# A minibinder for a bacterial Mrr domain protein

## The target and its site

The target is a bacterial protein containing a type IV restriction endonuclease Mrr domain.

Target sequence: MIIHKELTGATPEEFELAVKGILDAAAKTLVNYESAHLERLEGSDGDYVLDVVARFEALGAEFVVLVECKHQGRKVERHEVQVLHAKLQSLGAQKGMLFSTAGFQSGAIEYADAHGIALVRLADGESAWMTRSDGPAPPPPSWARLPPYIGWWYHGPRMSLMSSDFAEFTRQALGLDRPGA

The starting minibinder has 70 residues: RDVTLTLNPGGILSLKFITIKGKPLTVNFPIEGFYVAVNFLAEEELMSDDQYDEAEEAYEPIYREYERSR

Folding the sequences together gives this model.
Amino acid sequence: MIIHKELTGATPEEFELAVKGILDAAAKTLVNYESAHLERLEGSDGDYVLDVVARFEALGAEFVVLVECKHQGRKVERHEVQVLHAKLQSLGAQKGMLFSTAGFQSGAIEYADAHGIALVRLADGESAWMTRSDGPAPPPPSWARLPPYIGWWYHGPRMSLMSSDFAEFTRQALGLDRPGA
Amino acid sequence: RDVTLTLNPGGILSLKFITIKGKPLTVNFPIEGFYVAVNFLAEEELMSDDQYDEAEEAYEPIYREYERSR
């Protein structure tokens, strides 16, 4: 697990490694799980370098997850999700995820939802807690442990919190949802 | 606007409401992260001030009961 707590001050590489650590932590029970940072993949139309690639077996098949990271000051736009979608098609990968520090424009959310691409906004857990509203500060429980990161997974009409201490929604975002199809 | 807050197994809250732009949204988070969630929703201009107050009002008795059971 990446222990870096200040993602907005992190380099793009540190952010990418934090994302890899989040996925690795969620993947402890997966069969034949592997991940790699800055992996080059050969596609039908050329080579691509992905910020993170994760692989595992499910239902007797290999799943390949392509992960892109946007450590930037502006919200992710539709065209940035479109690039990831095109990479999925060229590489024949099953699932795409896009992590950002600044969040996503509505057009990006619409596009990703239509194509089954997981969008996750990450922030430092401690920083996110400290930026609560200016009103009377609601107390956290005195025993509460702040996780090193907070992520918001956008999926359909839902948003779900991911954190280093709670991997359920990370696993679902990877495509490890409960059977319901 | 109805704001619904439900405590699920594992200490997970589900917050349901209609966003400022009229879209239904369900937000899931551990109960300890309530203010992280509602402050984020307010900053993203998804939740109105009235909805924020309504969510907080619903949250307080749920949190009180959750704290007693620990």

The site includes a strand running from Arg158 to Leu161, the nearby strand residues Arg121, Ile150 and Trp152, and helices and loops bearing Trp129, Arg132, Trp143 and Phe169.

All structures and binding changes here are computed by a model that assesses predicted interfaces, and none is measured. Each mutant is made from the running best and compared with it. We begin with the starting design, which the model cannot place reliably on the target.

## R70G

R70G scores about level with the start and is not kept. The mutation removes a long, positive side chain from the binder's C-terminal tail. Neither version has a reliable pose, so there are no contacts to interpret.

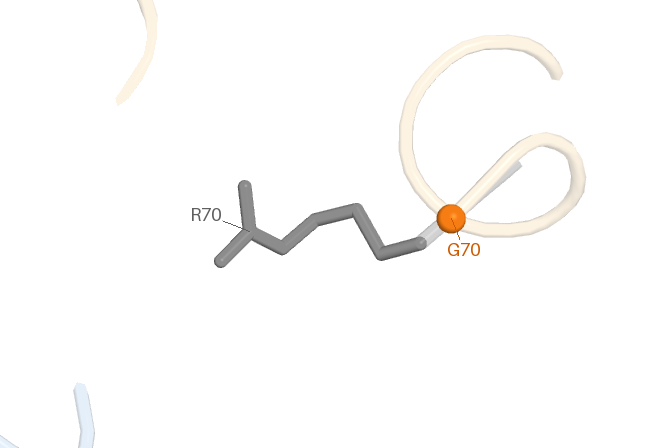
R70G with the old binder laid onto the new pose, the old side chain gray and the new one orange; target residues, blue in these close-ups, are too distant to be drawn. Here and below, any dashes link polar atoms that lie close in one sampled model; the text follows the consensus of the predictions, so the two can differ.

## V36I

V36I ranks higher and becomes the running best. The binder now has a defined pose, in which Ile36, in its first helix, lies against the target's Trp129 and Ile150. Isoleucine keeps valine's branched shape and adds a carbon, which plausibly helps it reach this hydrophobic surface.

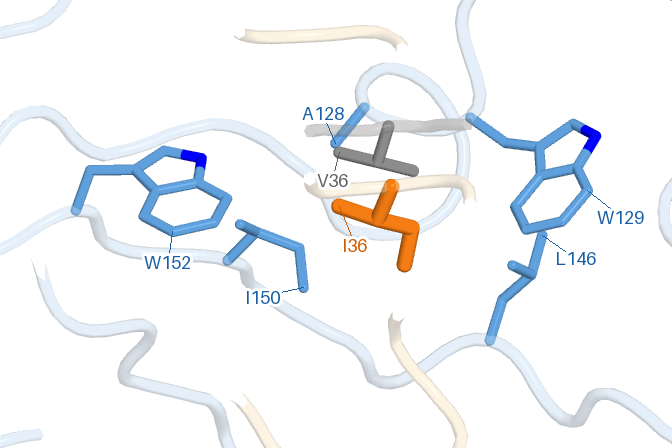
V36I with target residues Ala128, Trp129, Leu146, Ile150 and Trp152.

## N28D

N28D brings a predicted gain and is carried forward. In the binder's third strand, Asn28 makes backbone hydrogen bonds with the target's Met159 and Leu161, hydrogen-bonds to Ser160, and rests against Ser160 and Phe169. Asp28 preserves all of this and adds a salt bridge to the target's Arg158.

The likely benefit is a complementary charge with almost no change in shape. Elsewhere, the binder's Glu32 meets the target's Trp143, while Ile36 loses touch with Ile150.

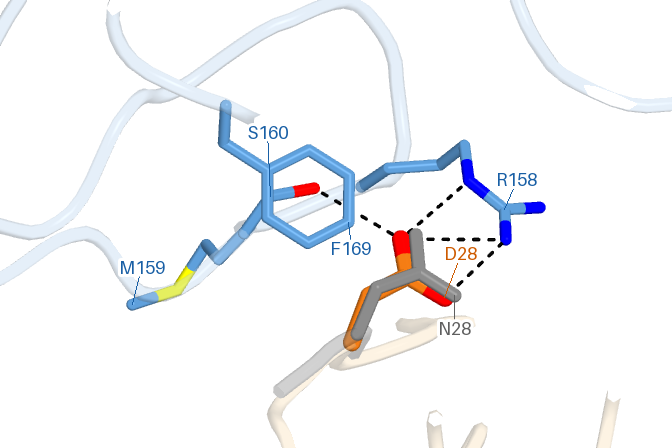
N28D with target residues Arg158, Met159, Ser160 and Phe169.

## A42D

A42D leaves predicted binding essentially unchanged, and the running best stands. Position 42 is in the binder's first helix, but neither alanine nor aspartate has a lasting contact with the target. In this background the added charge seems tolerated.

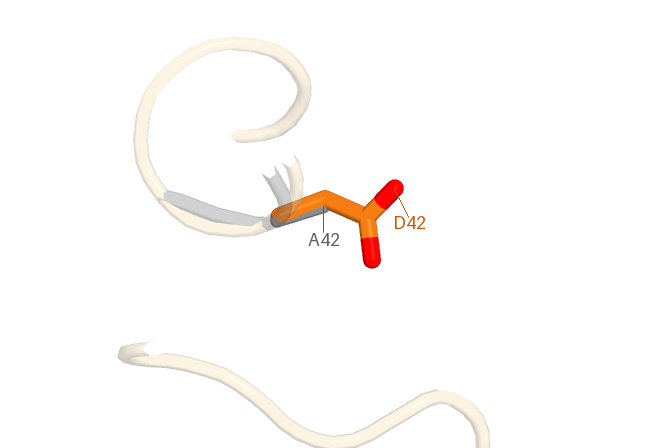
A42D with the old binder laid onto the new pose and no target residue near enough to draw.

## L25A

L25A scores far below the running best and is dropped. Leu25, in the binder's third strand, nestles against the target's Arg158 and Met159, whereas Ala25 only grazes Pro157. A methyl group is probably too short to cover the methionine and the hydrocarbon stem of the arginine.

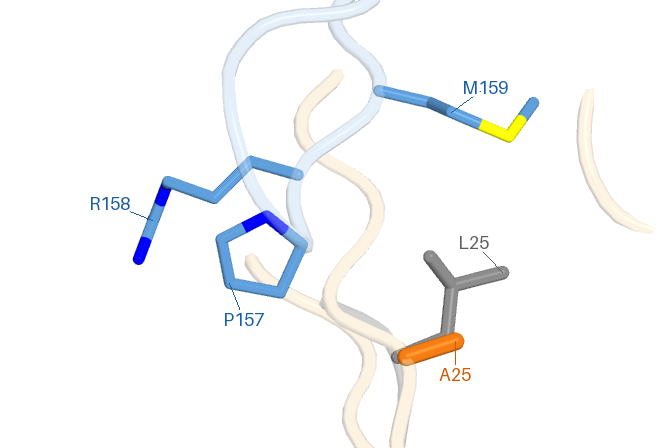
L25A with target residues Pro157, Arg158 and Met159.

## A37I

With A37I, predicted binding is much weaker, so alanine stays. Ala37, in the binder's first helix, sits against the target's Trp152, and with isoleucine there the model no longer finds a reliable pose. The inference is that helix and tryptophan approach too closely to admit a bulky, branched side chain.

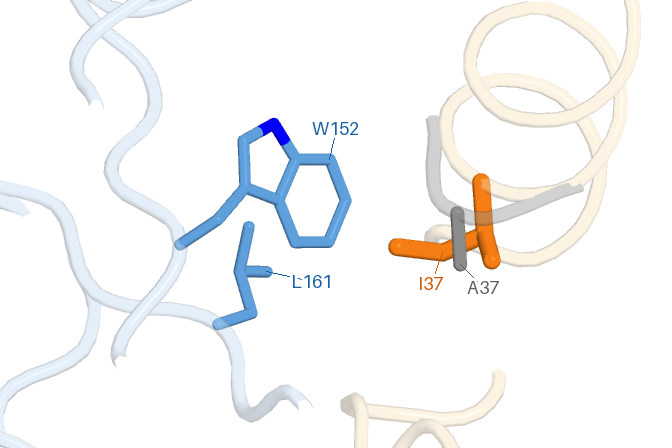
A37I with target residues Trp152 and Leu161.

## F40L

F40L causes a large predicted loss and is set aside. From the binder's first helix, Phe40 spans the target's Arg121, Trp152 and Met159. Leu40 retains only Trp152, suggesting that it lacks the reach and flat face of the ring.

The binder's Ile36 regains Ile150 and its Glu44 forms a salt bridge with the target's Lys75, while Glu32 leaves Trp143. The new contacts do not make up the loss.

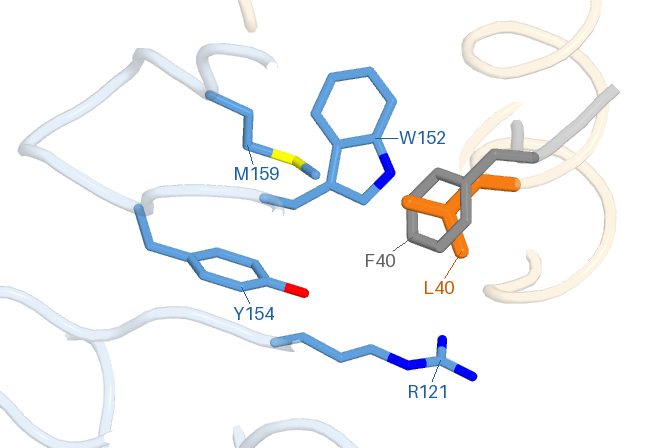
F40L with target residues Arg121, Trp152, Tyr154 and Met159.

## F40I

F40I ranks lower, and the binder keeps Phe40. Ile40 touches the target's Trp152 and Ala128 but, like leucine, misses Arg121 and Met159. Hydrophobic character alone appears insufficient here: an aromatic ring can lie along both an arginine and a methionine in a way these smaller side chains may not.

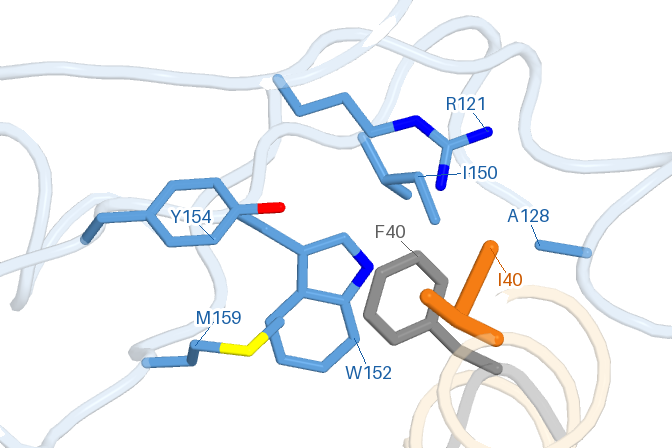
F40I with target residues Arg121, Ala128, Ile150, Trp152, Tyr154 and Met159.

## Y35K

Y35K scores far above the running best and takes its place. Tyr35, in the binder's first helix, leans on the target's Trp129, and so does Lys35, whose hydrocarbon chain suits an indole ring.

The contact changes lie elsewhere. The binder's Asn39 gains a hydrogen bond to the backbone of the target's Ala128 and settles against Thr131, while Ile36 replaces Glu32 against Trp143. Perhaps the slimmer, more flexible lysine lets the helix seat better.

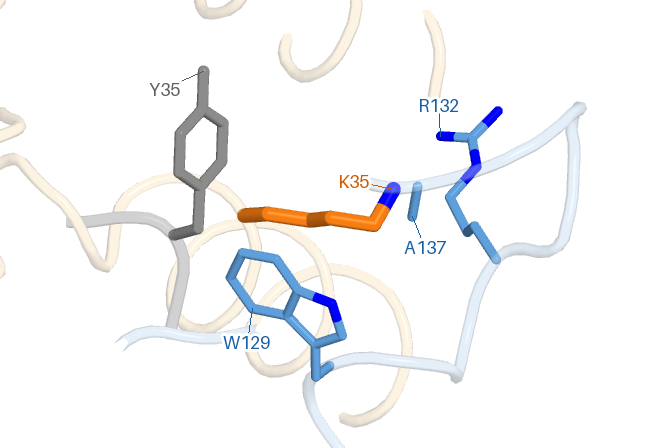
Y35K with target residues Trp129, Arg132 and Ala137.

## A42D with Lys35 present

This time A42D gives a large predicted loss and is rejected. Position 42 still makes no persistent target contact, but the binder's Asn39 loses its hydrogen bond to Ala128 and its contact with Arg132.

The effect looks indirect. Aspartate is a poorer helix former than alanine and may disturb the Asn39 arrangement that arrived with Lys35. A mutation that is neutral in one background can be costly in another.

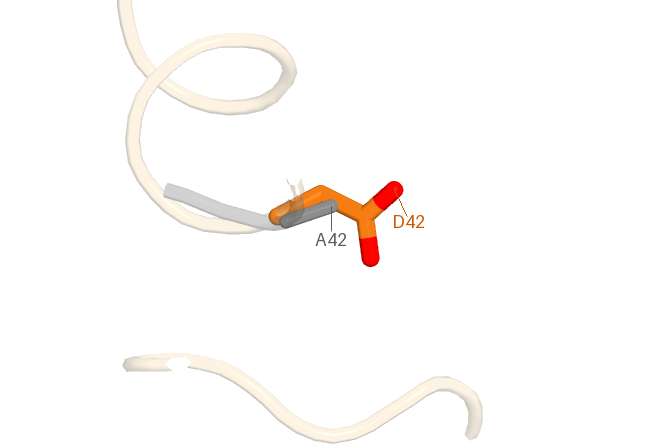
A42D, with no target residue within drawing distance.

## L25A with Lys35 present

L25A again ranks far lower, and leucine is retained. As before, the binder gives up packing on the target's Arg158 and Met159 for a glancing touch on Pro157. Its Leu46 now reaches Met159, without rescuing the design, and Asn39 loses Thr131. The repeat supports a need for hydrophobic bulk at position 25.

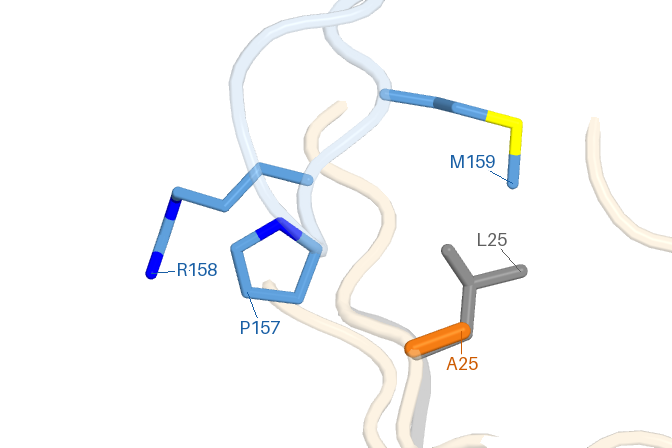
L25A with target residues Pro157, Arg158 and Met159.

## K16S

K16S makes no appreciable difference to predicted binding and is not adopted. In the binder's second strand, neither Lys16 nor Ser16 engages the target consistently. The binder's Asn39 loses its contact with the target's Arg132, which suggests that this contact matters little by itself.

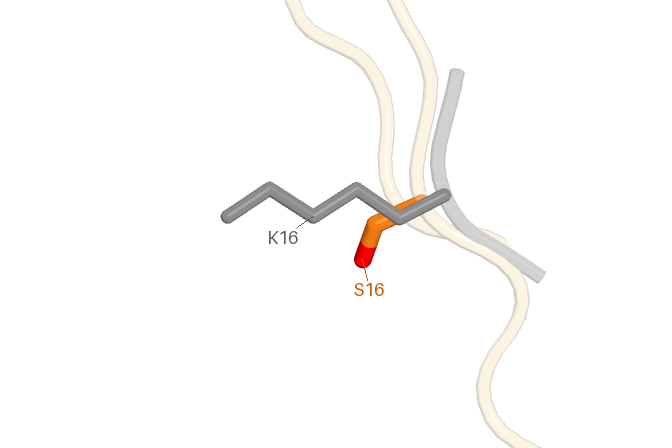
K16S, with no target residue close enough to show.

## Y52R

Predicted binding is far weaker with Y52R, which is discarded. Tyr52, in the binder's second helix, rests on the target's Arg132. Arg52 still touches that residue but brings a positive charge close to another, so repulsion is a likely cause. The binder's Asn39 also parts from Thr131 and Arg132.

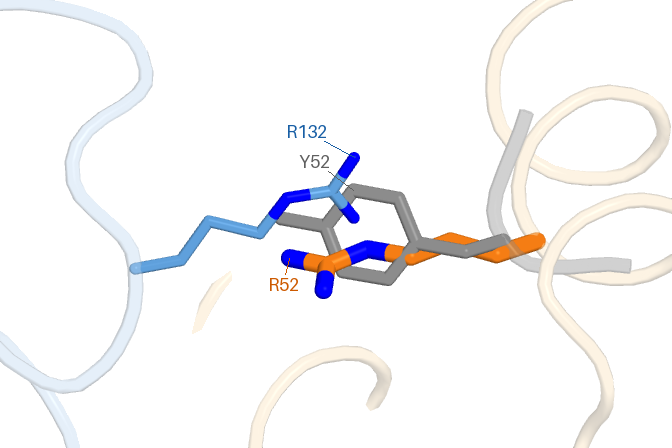
Y52R with target residue Arg132.

## K23S

K23S ranks about equal with the running best, which stays as it is. Although position 23 belongs to the binder's third strand, neither lysine nor serine holds a contact with the target. The binder's Phe40 picks up the target's Ala123, to no evident benefit.

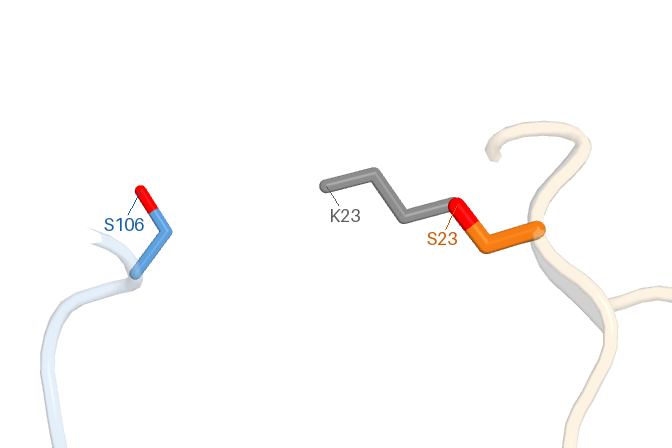
K23S with target residue Ser106.

## F40I with Lys35 present

F40I now scores far below the running best and is again left out. Ile40 contacts the target's Ala128 and Trp152 while giving up Arg121 and Met159. The binder's Leu41 reaches Met159 and its Glu44 hydrogen-bonds to the target's Tyr154, but these apparently cannot stand in for the ring.

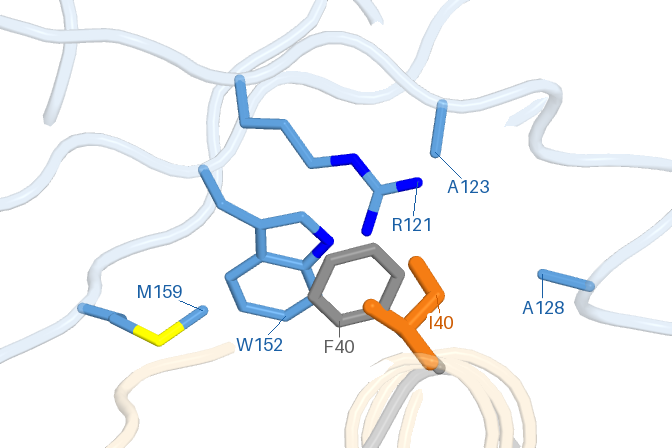
F40I with target residues Arg121, Ala123, Ala128, Trp152 and Met159.

## P24A

P24A shows neither a predicted gain nor a loss, so proline remains. At this position in the binder's third strand, both residues merely brush the target's Pro157. Proline's rigid ring seems to contribute little to the interface.

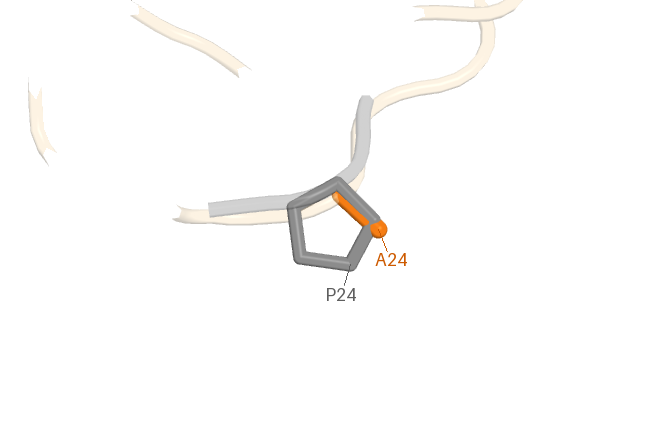
P24A, with no target residue near enough to appear.

## The overall best design

The best design carries V36I, N28D and Y35K. It ranks far higher than the start and has a confidently predicted interface.

Its sequence: RDVTLTLNPGGILSLKFITIKGKPLTVDFPIEGFKIAVNFLAEEELMSDDQYDEAEEAYEPIYREYERSR

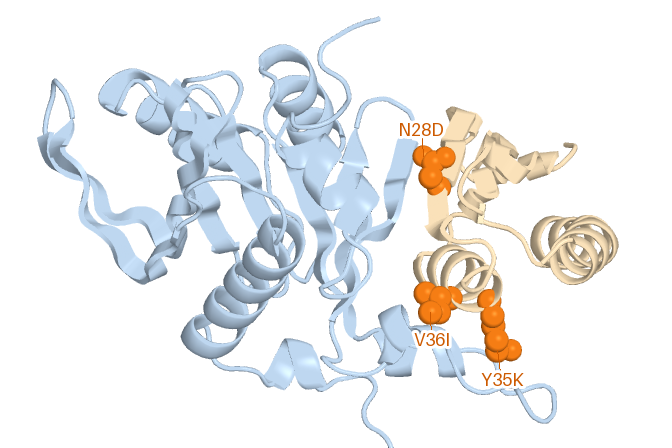
The whole final complex, with the target pale blue, the binder pale orange and the side chains that differ from the start as orange spheres.

## What this target wants from a binder

The predictions favor a binder strand that pairs with the target's backbone, through Thr26 at Pro157 and Met159, and Asp28 at Met159 and Leu161. Along that strand they favor a sizeable hydrophobic side chain at position 25 and a negative charge at 28, facing the target's Arg158.

On the binder's first helix, they favor lysine over tyrosine at 35 and isoleucine over valine at 36, both against the target's Trp129. Position 37 is best kept small beside Trp152, and position 40 aromatic across Arg121, Trp152 and Met159.

Other modelled contacts are untested by mutation. These include the hydrophobic packing of the binder's Ile12, Val27, Phe29 and Pro30, the hydrogen bonds from its Asn39 to the backbone of Ala128 and Trp129, and the salt bridge from its Glu44 to Arg121.

The predictions argue against shrinking binder positions 25 or 40, enlarging 37, placing a positive charge at 52 beside the target's Arg132, or putting aspartate at 42 once Lys35 is present. Positions 16, 23 and 24 tolerate the substitutions tried, with no predicted gain.